Client: The target is a Glycoside Hydrolase Family 16 protein from Diversisporales.

Target sequence: MMHYGTVSVEMKANGVGGVVTALCLMSREGDEFDWETVGKDIEHAQTDYFYKGVHKTGVDGIIHAFPDGGTIDSDYHTYTIEWGPKRTIWSIDGFTVRTLERSSNFEDGVYKYPNKPSYIKLSLWDGSGCNGTAKWSNGPINWDESPDTYVSYIRKVNITCNPEYNKVITDNDDELSD

Starting binder: MKITILFDDDGLLIEAKEDDDRVEVELPIDPSKLPANSNLNVKLLLHKKSDGGKKGSAEIEKVSFTYVDR

Predicted structure:
Amino acid sequence: MMHYGTVSVEMKANGVGGVVTALCLMSREGDEFDWETVGKDIEHAQTDYFYKGVHKTGVDGIIHAFPDGGTIDSDYHTYTIEWGPKRTIWSIDGFTVRTLERSSNFEDGVYKYPNKPSYIKLSLWDGSGCNGTAKWSNGPINWDESPDTYVSYIRKVNITCNPEYNKVITDNDDELSD
Amino acid sequence: MKITILFDDDGLLIEAKEDDDRVEVELPIDPSKLPANSNLNVKLLLHKKSDGGKKGSAEIEKVSFTYVDR
Repeated sequence: MMHYGTVSVEMKANGVGGVVTALCLMSREGDEFDWETVGKDIEHAQTDYFYKGVHKTGVDGIIHAFPDGGTIDSDYHTYTIEWGPKRTIWSIDGFTVRTLERSSNFEDGVYKYPNKPSYIKLSLWDGSGCNGTAKWSNGPINWDESPDTYVSYIRKVNITCNPEYNKVITDNDDELSD
Repeated sequence: MKITILFDDDGLLIEAKEDDDRVEVELPIDPSKLPANSNLNVKLLLHKKSDGGKKGSAEIEKVSFTYVDR
């Protein structure tokens, strides 16, 4: 699992309303960082984060235009999450679009900033399942009037763990046990 | 479904979870074991259900790995 570090992927996401394609960092404790694309709104991509599963609706989610123009489905774009102990940076195609400062998230004596070891997750899903999700994803998908298949492509996954916080396995310390 | 991609003496375990309308590719092992300048490629599909269900059926078609420094 990554405990601070950088993940970068090239993604050509499907542009049909209701189709969601995402890059996430996610902990077992509910810490999360997201890059998400939803169809129909093809000129934007979204960033989000959660602290221990808590989300400030309308505040933590931010929608971004592509800095050089383009759409989620016209070609590959590079999506990056640079997760540091004191700040997180989201980038599109090498351009910084969001910075989250840990110091800005201090409430009730607690820094509400994701700080737990996290998986890297790549996902595709149909947002048609419930009213809120369908509205957010510009669904539902009308499968009666659709092609049989929608595709999203992800490539060039680049991962760099922060060496100060991530133990490089150089001995028998192994977290692969089931 | 577990997929192990071997390179030299190290490996990357990739766990794919296919749940009805969602596919997720998880990297649950230490990602610092990935070789430098490598590419992981994933193709994710969302299919129309043959039974006329309201939601699509998600799957993974391809997982491949390529060294870039060659």

Consultant: Every structure and outcome here is a computed prediction, with no binding measurements behind it.

Client: How does G to M at binder position 56 alter the interaction?

Consultant: G56 sits in a strand, with no assignable contacts because the starting design has no reliable placement on the target. The predicted interaction is essentially unaltered. The placement stays uncertain, and the starting design remains the running best.

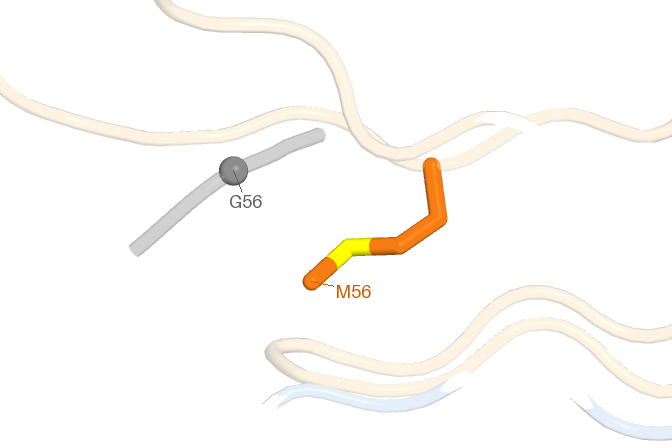
G to M at position 56, with no target residue near enough to draw; close-ups show old side chains gray, new ones orange and target residues blue. Here and below, any dashes link polar atoms that lie close in one sampled model; a bond that most other predictions lack is treated as absent in the text.

Client: Would R to Y at position 22, N to M at 39 and L to E at 44 disrupt binding?

Consultant: All three are strand positions without known partners. Yes, predicted binding suffers, and the variant is dropped. With neither design docking convincingly, contacts cannot explain why.

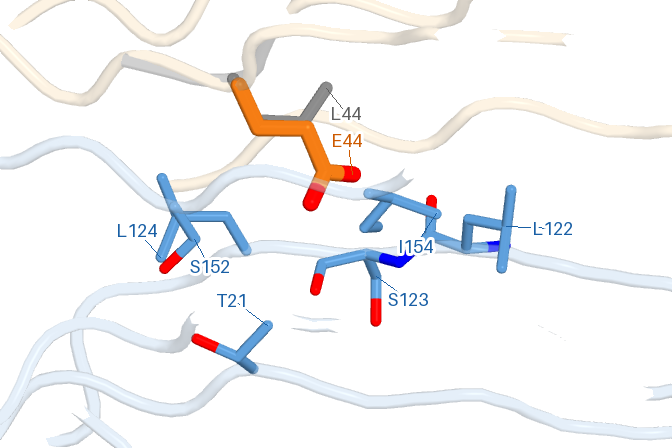
L to E at position 44, with target L122, L124 and I154.

Client: Suppose we swap in only R to V at position 22. Is that an upgrade?

Consultant: No, a predicted downgrade. The binder still lacks a dependable pose, so the cause is unclear. R22 stays.

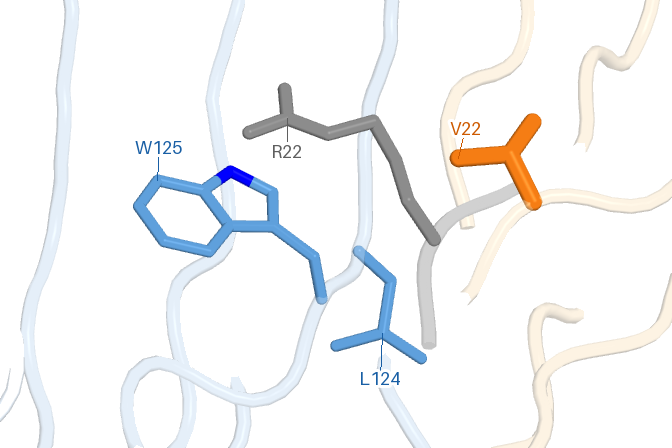
R to V at position 22, with target L124 and W125.

Client: What does D to Q at position 30 do to the interaction?

Consultant: D30 is a loop residue, also without established contacts. The predicted interaction is greatly enhanced, making this the running best. The binder now settles into a defined pose, pairing its strands with the target's. Q30 itself holds no consistent contact, so the benefit may be indirect, perhaps from removing a charge or changing the loop's preferred shape.

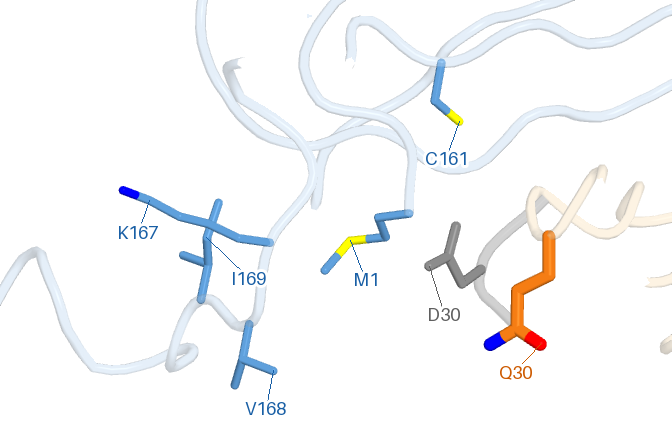
D to Q at position 30, with target M1, C161 and K167.

Client: Would E to W at position 24, L to I at 27 and I to L at 29 disrupt binding?

Consultant: E24, in a strand, forms a salt bridge with target K121. L27 pairs its backbone with target I120 and nestles against I120, L122, V157 and I159. The loop residue I29 rests on target M1, M2 and I120. Yes, predicted binding is severely disrupted, and the variant is discarded. The defined pose disappears. Losing the salt bridge and reshaping two hydrophobic contacts could each contribute.

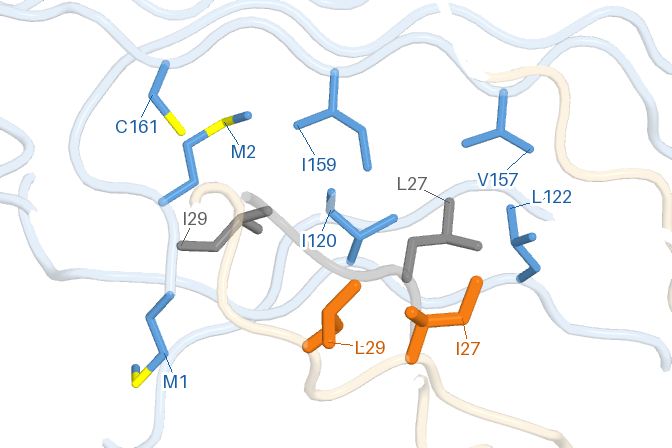
L to I at position 27 and I to L at 29, with target M1, M2, I120 and I159.

Client: Would E to K at position 24, L to F at 40 and L to F at 46 be an upgrade?

Consultant: E24 has its salt bridge. Along another strand, L40 touches target V157 and pairs with K156, while L46 touches target D126 and W143 and pairs with Y150. No, a large predicted downgrade, so it is set aside. No reliable pose survives. Lysine may repel target K121, and the rings may crowd the interface, but these effects are inseparable here.

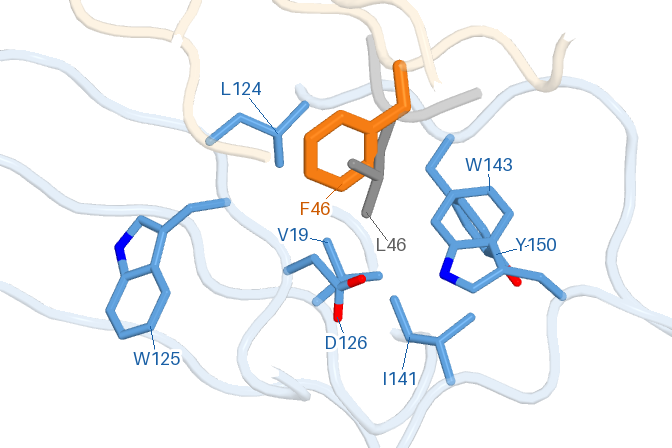
L to F at position 46, with target L124, D126, W143 and Y150.

Client: How does E to Y at position 24 alone, replacing the partner of target K121, alter the interaction?

Consultant: The predicted interaction is diminished, so E24 stays. Tyrosine lies against target K121 and S123 without the salt bridge. Some contacts appear elsewhere, but binder L27 and V42 lose target L122. Packing apparently cannot replace the negative charge, which fits the tryptophan and lysine variants too.

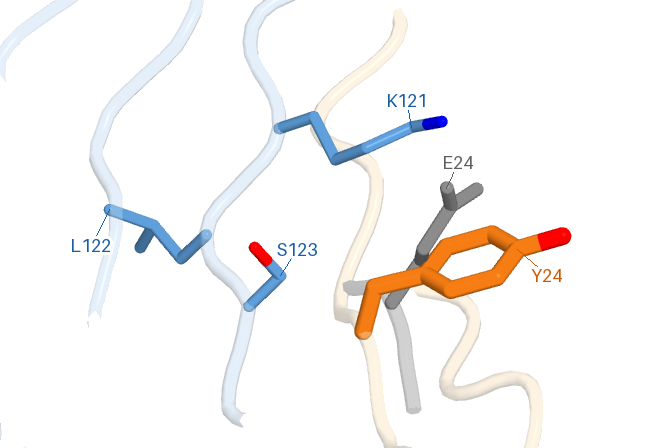
E to Y at position 24, with target K121, L122 and S123.

Client: Would I to V at position 29, S to L at 32 and L to V at 40 disrupt binding?

Consultant: I29 rests on target M1, M2 and I120, S32 is a loop residue with no regular partner, and L40 meets target K156 and V157. No, predicted binding is enhanced, and this becomes the running best. V29 adds target I159, and L32 grazes target N166. V40 spans target I154 through V157, its backbone bond shifting to R155. Valine's preference for strands may help there, though no substitution earns individual credit.

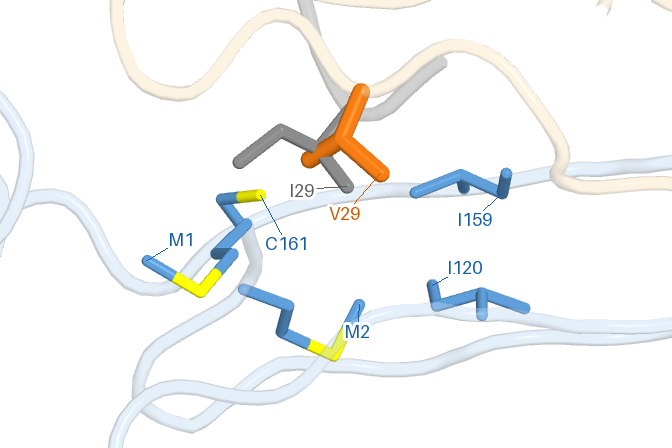
I to V at position 29, with target M1, M2, I120 and I159.

Client: Suppose we swap in V to L at position 42, L to Y at 46 and R to Y at 70. An upgrade?

Consultant: V42 pairs with and touches target I154. L46 now lies against target L124, W125 and D126. R70, at the binder's end, bonds to the backbone of target C161 and touches P163. No, a predicted downgrade, and it is not kept. L42 retains its contacts, and Y46 trades target W125 for I141, W143 and a hydrogen bond to D126. Y70 loses its hold, which may outweigh those gains.

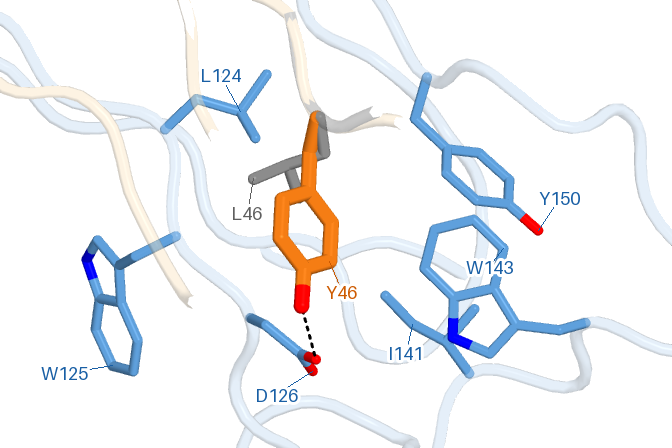
L to Y at position 46, with target L124, D126, I141 and W143.

Client: How do R to K at position 22, L to M at 44 and R to N at 70 alter the interaction?

Consultant: R22 leans on target W125. L44 pairs with target S152 and sits among L122, S123, L124 and I154, while R70 holds target C161 and P163. The predicted interaction is sharply diminished, and the running best stands. K22 and M44 keep the same partners, but N70 lets go, and binder S38 loses its backbone pairing with target V157. Arginine's reach may matter, though methionine could also fit less snugly.

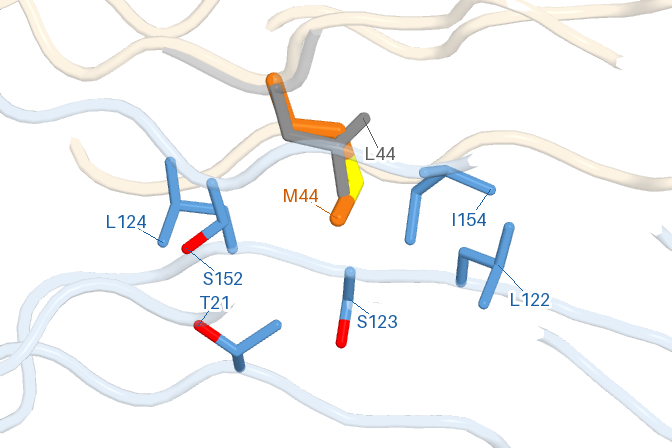
L to M at position 44, with target L122, L124 and I154.

Client: Would L to E at position 34 disrupt binding?

Consultant: L34, in a short strand, only brushes target T160. No, predicted binding looks undisturbed, though without a gain L34 stays. E34 has no lasting contact, suggesting this position contributes little.

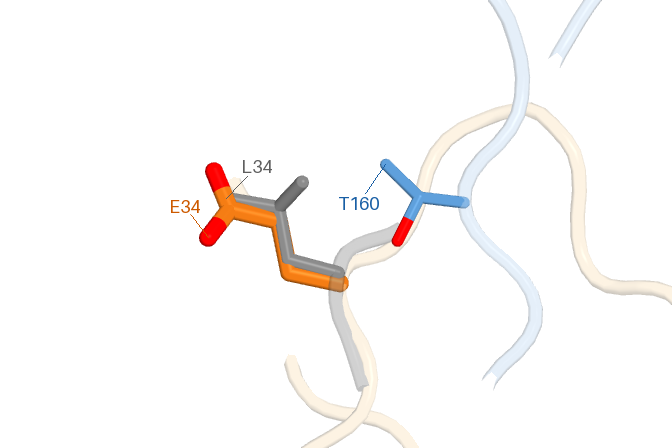
L to E at position 34, with target T160.

Client: Would V to Y at position 23, P to I at 31 and L to Y at 44 be an upgrade?

Consultant: V23 pairs with target L124, the loop residue P31 touches target C161, and L44 occupies the patch around target L122 and I154. No, a steep predicted downgrade, so none is kept. The binder no longer docks reliably. Tyrosines may be too bulky along the paired strands, and removing proline may loosen the loop.

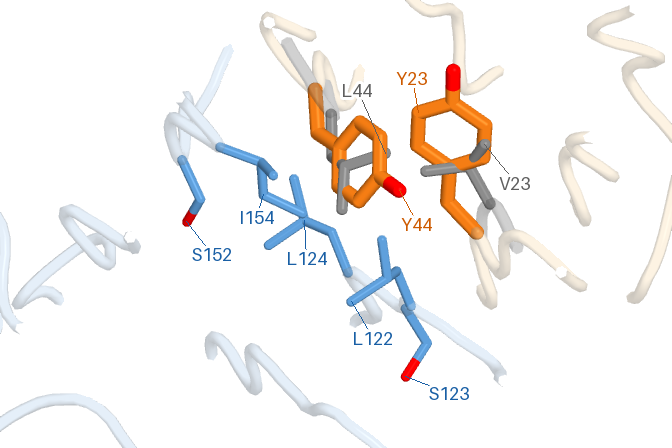
L to Y at position 44 and V to Y at 23, with target L122, L124 and I154.

Client: How do L to K at position 13, A to V at 36 and V to I at 42 alter the interaction?

Consultant: L13 and A36 are strand residues without stable target contacts, while V42 meets target I154. The predicted interaction is enhanced, giving a new running best. K13 and V36 still make no firm contact, I42 keeps the same partner, and binder H47 now hydrogen-bonds to target T149. Isoleucine may fill the space better, but the contacts leave the gain largely unexplained.

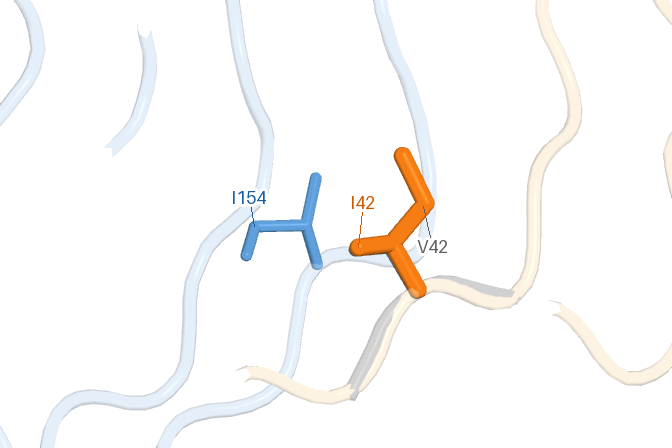
V to I at position 42, with target I154.

Client: Would E to R at position 24, L to E at 34 and N to L at 41 disrupt binding?

Consultant: E24 bridges to target K121 and touches S123, while L34 and N41 merely graze target T160 and I154, respectively. Yes, predicted binding is badly disrupted, and the variant is dropped. R24 meets target K121 without a salt bridge, E34 loses contact, and L41 makes only glancing ones. Since E34 alone was neutral earlier, the charge reversal is the leading suspect.

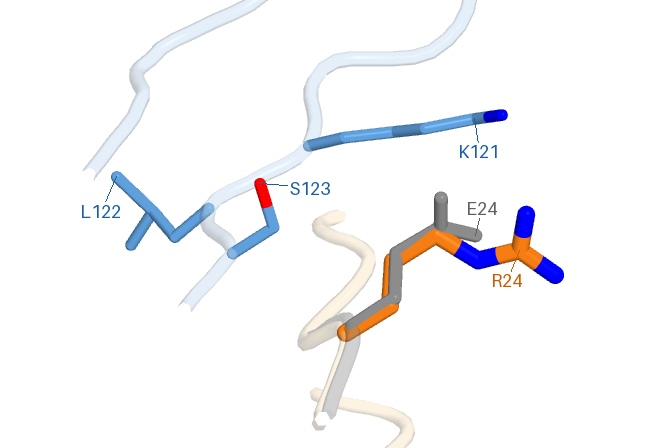
E to R at position 24, with target K121 and S123.

Client: Suppose we swap in V to I at position 29, I to L at 42 and L to N at 46. An upgrade?

Consultant: V29 touches target M1, M2 and I120, I42 touches target I154, and L46 lies against target L124, W125, D126 and W143. No, a major predicted downgrade, so it is discarded. The pose becomes unreliable. Earlier designs dock with I29 or L42, so suspicion falls on putting polar asparagine into a largely hydrophobic site.

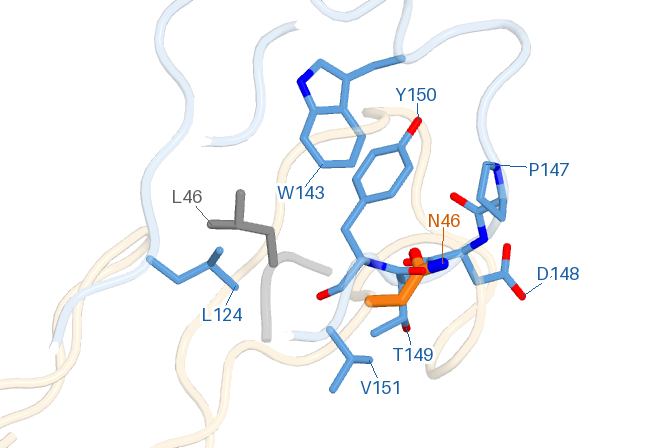
L to N at position 46, overlaid on the earlier pose, with target L124, W143 and Y150.

Client: How do L to I at position 27, V to N at 29 and K to N at 43 alter the interaction?

Consultant: L27 reaches target I120, L122, V157 and I159, V29 covers target M1, M2 and I120, and K43 lies along target V151 and Y153. The predicted interaction is greatly diminished, and the running best holds. I27 loses target L122 and V157, N29 only skims M1, and N43 loses V151. Binder R70 also detaches. Reduced hydrophobic packing is a plausible cause.

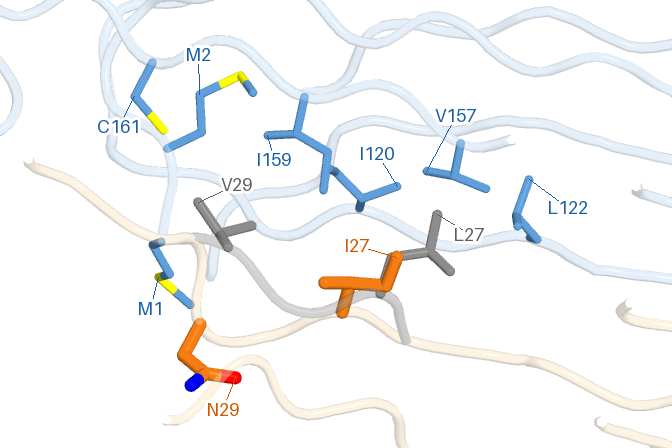
L to I at position 27 and V to N at 29, with target M1, I120, L122 and I159.

Client: Which design is best overall?

Consultant: The one carrying the substitutions to K13, V29, Q30, L32, V36, V40 and I42. Its predicted binding is far better than the starting design's, with a confidently modelled interface.

Its sequence: MKITILFDDDGLKIEAKEDDDRVEVELPVQPLKLPVNSNVNIKLLLHKKSDGGKKGSAEIEKVSFTYVDR

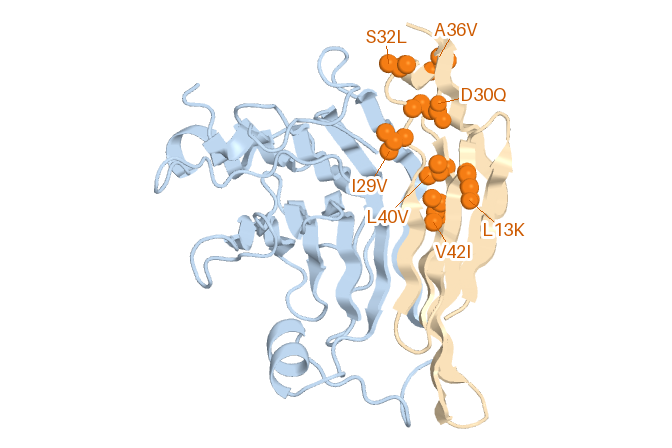
The final complex, with the target pale blue, the binder pale orange and side chains changed from the start as orange spheres.

Client: What does this target want from a binder?

Consultant: The predictions favor two binder strands paired with the target's backbone: positions 21 to 27 along target D126 to I120, and 38 to 48 along target V157 to D148. They favor aliphatic side chains on that framework, with leucine at 27, 44 and 46, valine at 29 and 40, and isoleucine at 42, although these preferences come from combined substitutions.

They also favor glutamate at 24 facing target K121, glutamine over aspartate at 30, and probably arginine at 70 reaching target C161. Binder R22 on target W125, and K48 and K54 around target W143, add further modelled contacts. They disfavor positive or aromatic residues at 24 and, less certainly, rings at 23, 40, 44 and 46 or asparagine at 29 and 46.